The surface this nanobody covers on proteinase inhibitor I78 from Nocardiopsis is mostly loop, with a little helix. It mixes acidic side chains with small and hydrophobic ones. Every structure and every change in binding here comes from computer prediction, with no laboratory measurement.

Target, possibly one domain of the protein: MKRVTVAAFVLASATSLGVGIPAAANAAVTDQGAPAQKSASFCKGKQEWPELAGAPAKMAKEIIERENPYVTAKILPEGSPVTLDFRCDRVWLFHEVDSPQLLLVNVPRVG

Starting binder: EVQLVESGGGVVQPGGSLRLSCVASRITVSRVDVAWYRQTPGNQRDWLATITSRGVIGYADSVKGRFTVSRDNAKNTVYLQMNSLRPEDTALYYCRDLNYGYWGQGTLVTVSS

This is the structural model for those sequences.
């Protein structure tokens, strides 16, 4: 009597085939040996600070450099020209030009 | 046209709690970054906290552990829960939409005996 559970496995196998392709495609993208995030493969530590949007640039620099000791945050007015290169040790902090507190206008990120 | 309306301010004793509300109209709070600030007379507005559209939250060191930001998307409202209030928390409190730059009108919090 208990030997008949094989039929349930056959149906489950067929179901897995149909579903596995879409999920496997997404999982394969995440499983290709890429770092946990693209940025984590060659840059160390935390790389984005969206939660610091609107904060004073000096306070943001302090928090960023404390949370990731591998970076230096650089404070510039919004609209300042910057290089187009990418660096793992740099975070640009752009602030409002009319702000005595130098409130950030960007999401700080490594680059 | 976009409006942010703060409420929930009032007079409270030291050690007390208040919850501030920032109700938005003409913008959807789940699609923008919202920050809280406060201002004492003669001083600049101090940043307190940000909640991003994706729900990531950051706090200034001066309020971390005492203040909590949350959001209710159904009510289009961002909250600031303030616990363990101190006299130095007395200020006009503002919310700001960081994507469009809109400020609320402010709500007054007074912490005194």

Numbering runs sequentially along each chain, without an antibody scheme. At the outset, the binder's framework residue Trp47 lies across target Gly54, Ala55, Pro56 and Met59, while its CDR2 and CDR3 loops reach nearby. Each round replaces binder residues in the template, the best design so far, and is judged against it.

Round 1 makes Thr52→Met in CDR2, where threonine rests against target Pro50. What would you expect?

Result: Expect much weaker binding. The variant finds no reliable pose, so contacts cannot explain the loss.

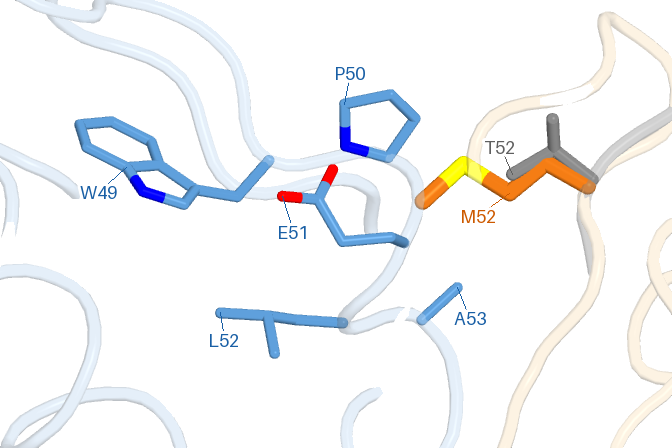
Thr52→Met overlaid on the template's pose near target Pro50, Glu51 and Ala53, with the old side chain gray, the new orange and target residues blue. These views use one predicted model apiece and draw its polar contacts as dashes; the text goes by what most predictions agree on, which may be fewer bonds.

Round 2 tries Thr52→Leu at that same contact with target Pro50. Does it at least match the template?

Result: No, it is predicted to fall far short. Its placement is again uncertain, and threonine stays.

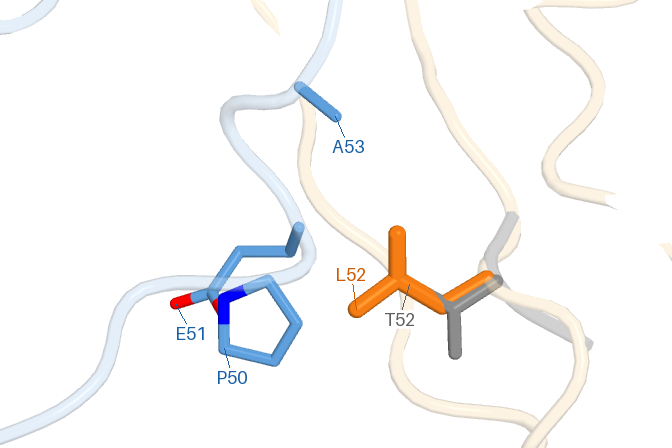
Thr52→Leu overlaid on the template's pose near target Pro50, Glu51 and Ala53.

Round 3 makes Arg54→Ser in CDR2, where arginine only grazes target Glu48. Is binding diminished?

Result: No, predicted binding is enhanced, and Ser54 joins the template. Serine makes no lasting contact, so the gain may come from shedding a long, flexible side chain that contributes little.

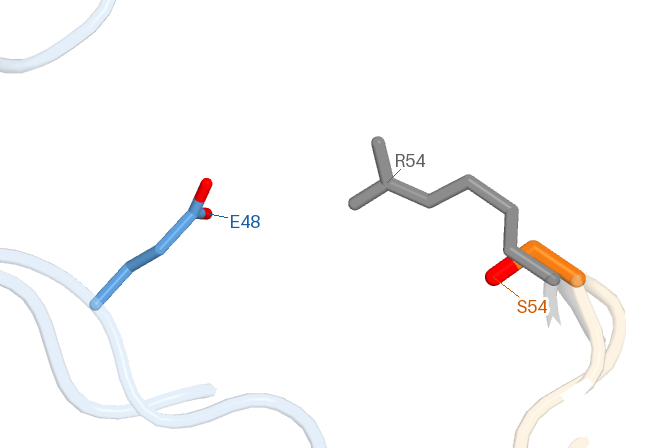
Arg54→Ser beside target Glu48.

Round 4 repeats Thr52→Met, now alongside Ser54, with threonine still against target Pro50. Does affinity go up or down?

Result: Sharply down, in the prediction. Ser54 does not rescue it, and no dependable pose emerges.

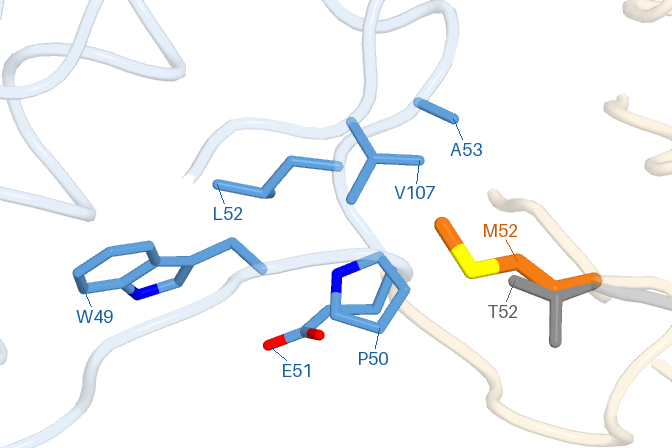
Thr52→Met overlaid on the template's pose near target Pro50, Ala53 and Val107.

Round 5 pairs Ile57→Thr in CDR2 with Asn99→Thr in CDR3. Isoleucine brushes target Glu51, and asparagine brushes target Met1, Lys2 and Arg3. Is this variant worse than the template?

Result: Yes, it is predicted to be far worse. With no trustworthy pose, neither replacement can be singled out.

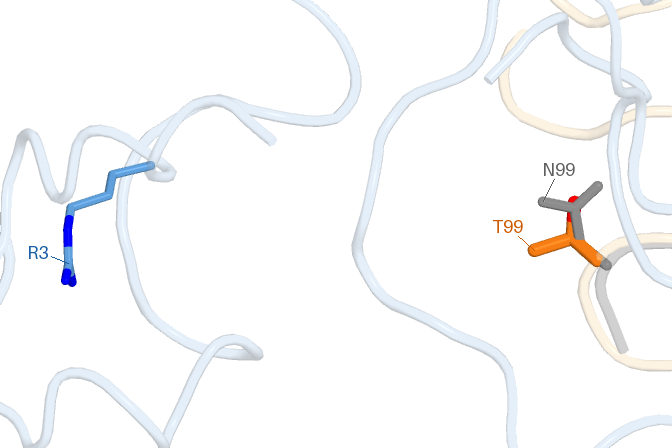
Asn99→Thr beside target Arg3.

Round 6 combines Gly58→His in CDR2 with Tyr100→Lys in CDR3, whose old residues lightly touch target Glu51 and Lys2, respectively. Will the target be held less tightly?

Result: Yes, much less tightly by prediction, and the pose is unresolved. Crowding at position 58 or repulsion between lysines could contribute, but both are guesses.

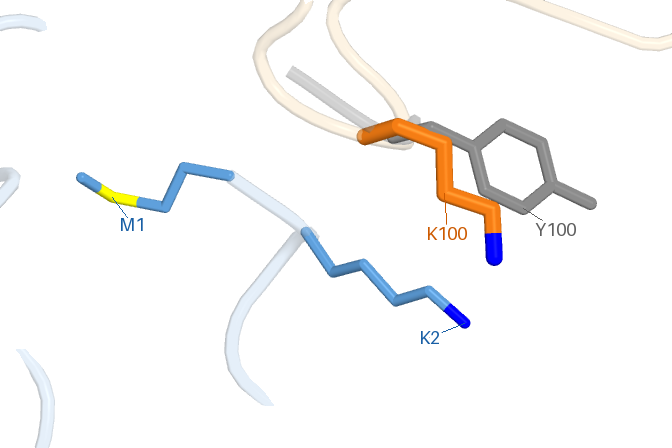
Tyr100→Lys overlaid on the template's pose near target Met1 and Lys2.

Round 7 makes Val56→Tyr in CDR2, where valine leans on target Glu51. What should happen?

Result: Expect roughly unchanged binding. The ring lies against target Pro50 instead, apparently an even trade, and the template keeps valine.

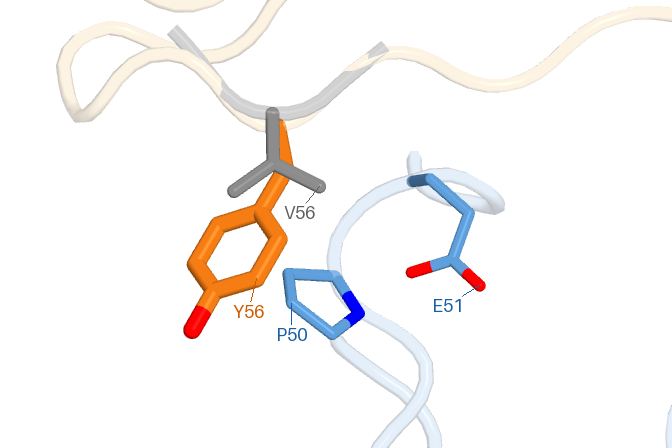
Val56→Tyr near target Pro50 and Glu51, with the old binder overlaid on the new pose.

Round 8 makes Thr50→Ile in CDR2, where threonine hydrogen-bonds to the backbone of target Ala53. Does it meet the template's standard?

Result: No, predicted binding falls short. Isoleucine contacts target Glu51 and Ala53, and binder Trp47 takes up a hydrogen bond to the Ala53 backbone. Binder Asp61 loses its salt bridge to target Arg66. The extra bulk may disturb how the binder sits.

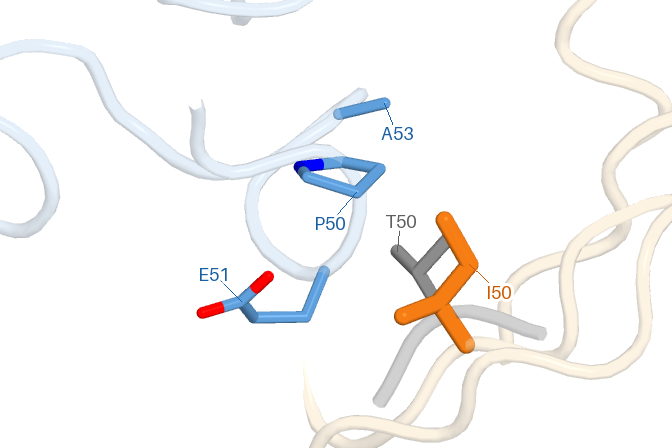
Thr50→Ile near target Pro50, Glu51 and Ala53.

Round 9 makes Gly101→Arg in CDR3, where glycine has no persistent contact. Does binding suffer?

Result: No, predicted binding is greatly enhanced, and Arg101 is carried forward. It forms a salt bridge with target Glu78 and lies against target Glu96 and Val105. Arginine probably suits this acidic spot because its long stem can pack while its tip pairs with a carboxylate.

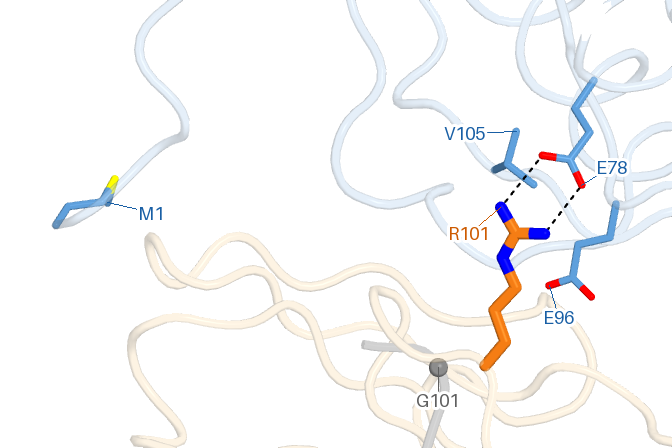
Gly101→Arg near target Met1, Glu78, Glu96 and Val105.

Round 10 combines Val56→Arg with Arg101→Gly. Valine sits against target Pro50 and Glu51, while Arg101 reaches target Glu78, Glu96 and Val105. Which way does affinity move?

Result: Down, as modelled. Arg56 keeps valine's partners and forms a salt bridge with Glu51, but approaches the positive target Lys46. Gly101 gives up arginine's contacts, a likely cost given round 9.

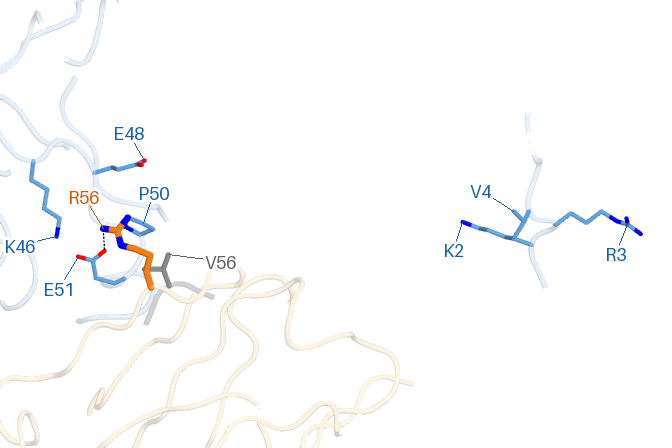
Val56→Arg near target Lys46, Glu48, Pro50 and Glu51.

Round 11 makes Thr50→Lys and Arg101→Lys. Threonine touches and hydrogen-bonds to target Ala53, and arginine pairs with target Glu78. Is the variant a poorer binder?

Result: Yes, far poorer by prediction, with no convincing pose. Position 101 stays positive, but the paired change cannot tell us whether lysine alone would serve there.

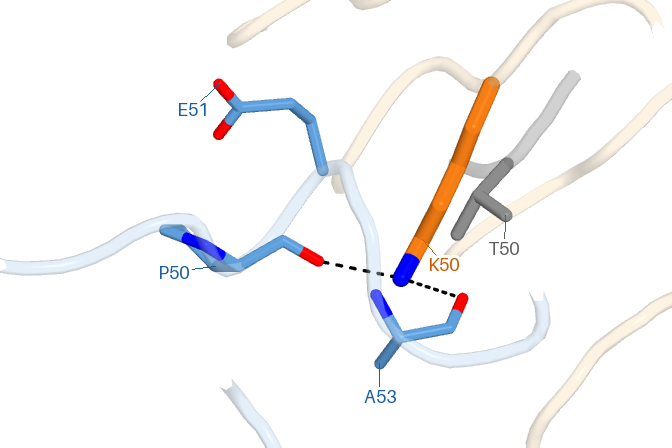
Thr50→Lys near target Pro50, Glu51 and Ala53.

Round 12 joins Thr50→Gly to Leu98→Pro in CDR3. Threonine bonds to target Ala53, and leucine covers target Ala53 and Gly54. Will the grip loosen?

Result: Yes, the predicted grip is much looser, and the binder has no settled placement. Both replacements trim side chains facing the same target loop, plausibly leaving it poorly supported.

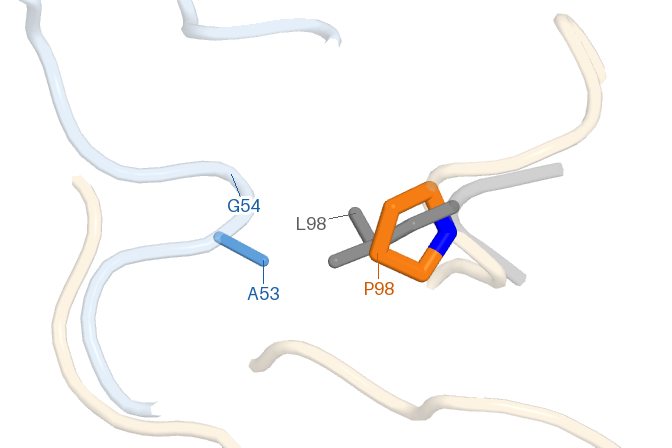
Leu98→Pro overlaid on the template's pose near target Ala53 and Gly54.

Round 13 makes Ile57→Pro and Arg101→Leu. Isoleucine skims target Glu51, and arginine engages target Glu78, Glu96 and Val105. What do you anticipate?

Result: Expect much weaker binding. Pro57 still skims Glu51, but binder Val56 loses that contact, and Leu101 finds no stable partner. The missing salt bridge probably matters, though proline may also distort CDR2.

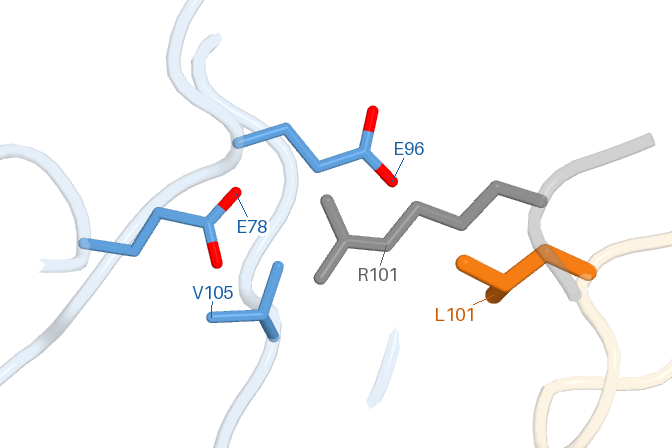
Arg101→Leu near target Glu78, Glu96 and Val105.

Round 14 applies Thr52→Met to the template carrying Arg101, with threonine against target Pro50. Is it at least as good?

Result: Yes, it roughly matches in the prediction, though the template stands. Methionine touches target Pro50 and Ala53. Perhaps Arg101 anchors the binder enough to tolerate a replacement that earlier templates cannot.

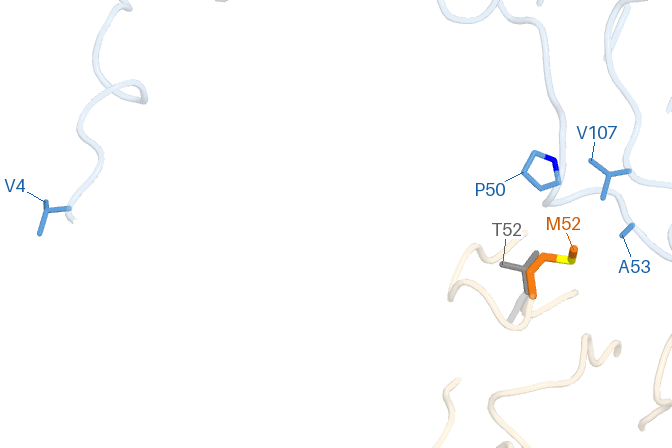
Thr52→Met near target Val4, Pro50, Ala53 and Val107.

Round 15 combines Ser54→Trp with Arg101→Tyr. Serine has no regular partner, while arginine forms the salt bridge to target Glu78. Is binding reduced?

Result: Yes, predicted binding is reduced, and the pose moves. Trp54 meets target Pro50. Tyr101 hydrogen-bonds to target Glu78 and the Met1 backbone, while binder Arg96 comes near the like-charged target Arg3. The new contacts apparently fail to repay that repulsion and the lost salt bridge.

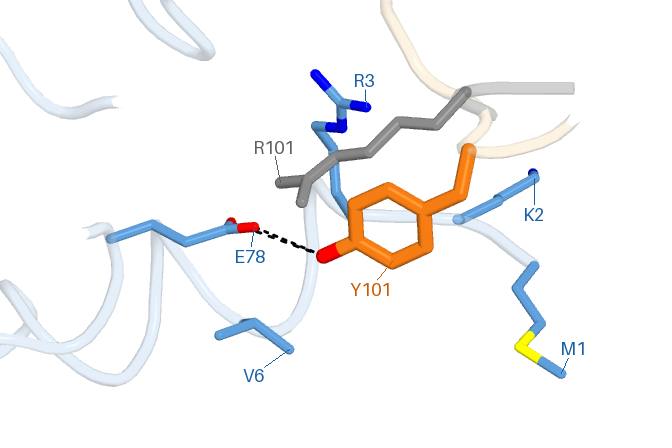
Arg101→Tyr near target Met1, Arg3 and Glu78, with the old binder overlaid on the new pose.

Round 16 pairs Thr50→Val with Thr52→Met. The first threonine hydrogen-bonds to target Ala53, and the second touches target Pro50. Does affinity rise or fall?

Result: It is predicted to rise, and both replacements enter the template. Val50 rests on target Glu51, Met52 rests on target Ala53, and binder Trp47 hydrogen-bonds to the Ala53 backbone. Met52 alone is neutral on this template, which points to valine or the combination. Valine keeps threonine's size, perhaps explaining why it fits where isoleucine fares worse.

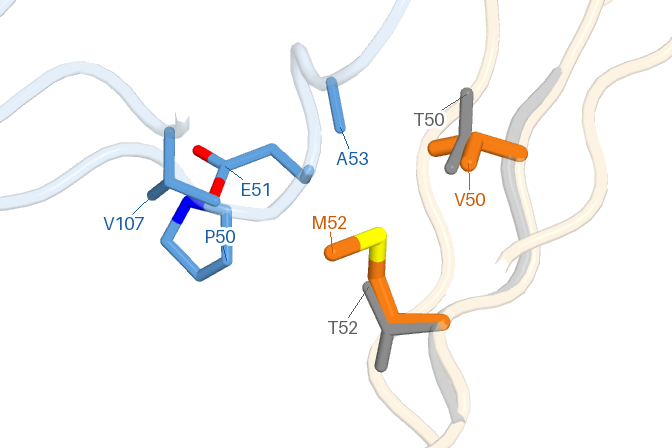
Thr50→Val and Thr52→Met near target Pro50, Glu51, Ala53 and Val107, with the old binder overlaid on the new pose.

Round 17 makes Val56→Arg alone, replacing the valine against target Pro50 and Glu51. Does it bind worse than the template?

Result: Yes, far worse in the prediction. Arginine forms a salt bridge with Glu51 but again nears target Lys46, and the binder shifts. Repulsion and displacement probably outweigh the attraction.

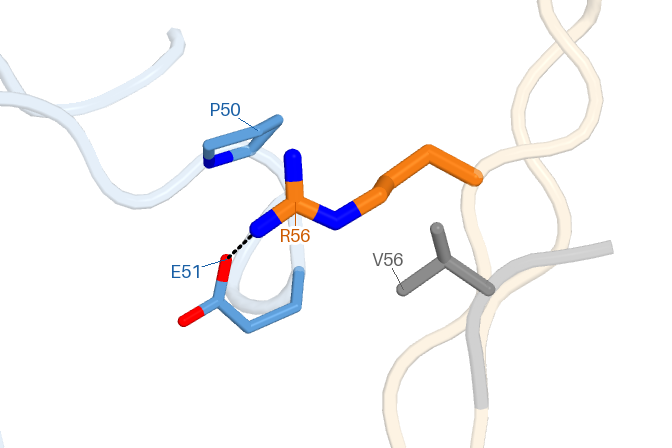
Val56→Arg near target Pro50 and Glu51.

Round 18 makes Gly58→Arg, where glycine has only marginal contact with target Glu51. Will the target be bound less tightly?

Result: Yes, much less tightly, as computed. Arginine pairs with target Glu51 and Glu67 but comes close to target Lys46. The pose changes, and binder Trp47 loses its hold on target Leu52, Ala53 and Gly54. The new salt bridges seem to cost the binder its central fit.

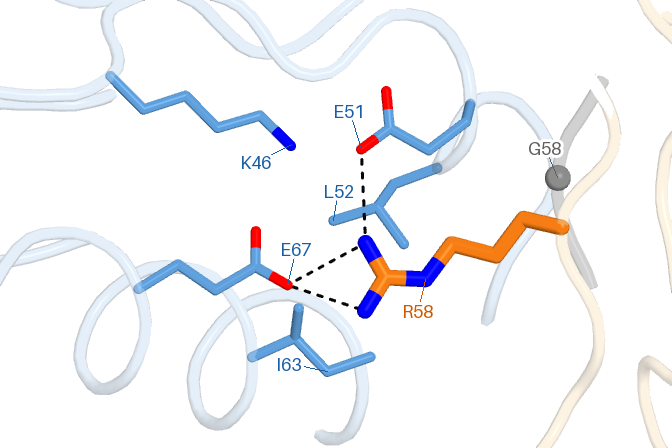
Gly58→Arg near target Lys46, Glu51, Leu52, Ile63 and Glu67.

The best design comes from round 16 and carries Thr50→Val, Thr52→Met, Arg54→Ser and Gly101→Arg. Its modelled interface is confident, and its predicted binding is far better than at the start.

Final binder: EVQLVESGGGVVQPGGSLRLSCVASRITVSRVDVAWYRQTPGNQRDWLAVIMSSGVIGYADSVKGRFTVSRDNAKNTVYLQMNSLRPEDTALYYCRDLNYRYWGQGTLVTVSS

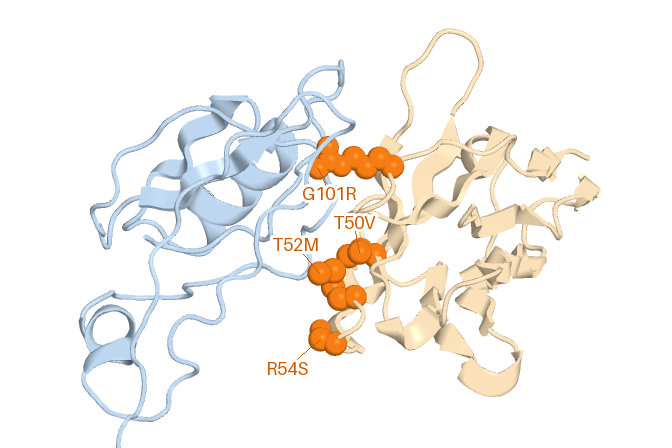
The final complex, with the target pale blue, the binder pale orange and side chains that differ from the start as orange spheres.

For this target, the predictions favor close packing over its Pro50 to Pro56 loop. Binder Trp47 spreads across that loop, while Tyr37 hydrogen-bonds to the target Gly54 backbone and Leu98 covers target Ala53 and Gly54. Binder Tyr37 and Trp103 meet target Leu103, and binder Gln44 and Arg45 hold target Gln101. These positions are largely untested, but their contacts appear in the final design.

In CDR2, the predictions favor a compact valine at 50 together with methionine at 52, a small serine at 54, an uncharged side chain at 56 and glycine left at 58. In CDR3, they favor arginine at 101 facing target Glu78, beside the existing salt bridge from binder Arg96 to target Glu96. They disfavor losing Arg101, enlarging position 50, or placing arginine at 56 or 58, where reaching target Glu51 also brings it near target Lys46 and can unseat the binder.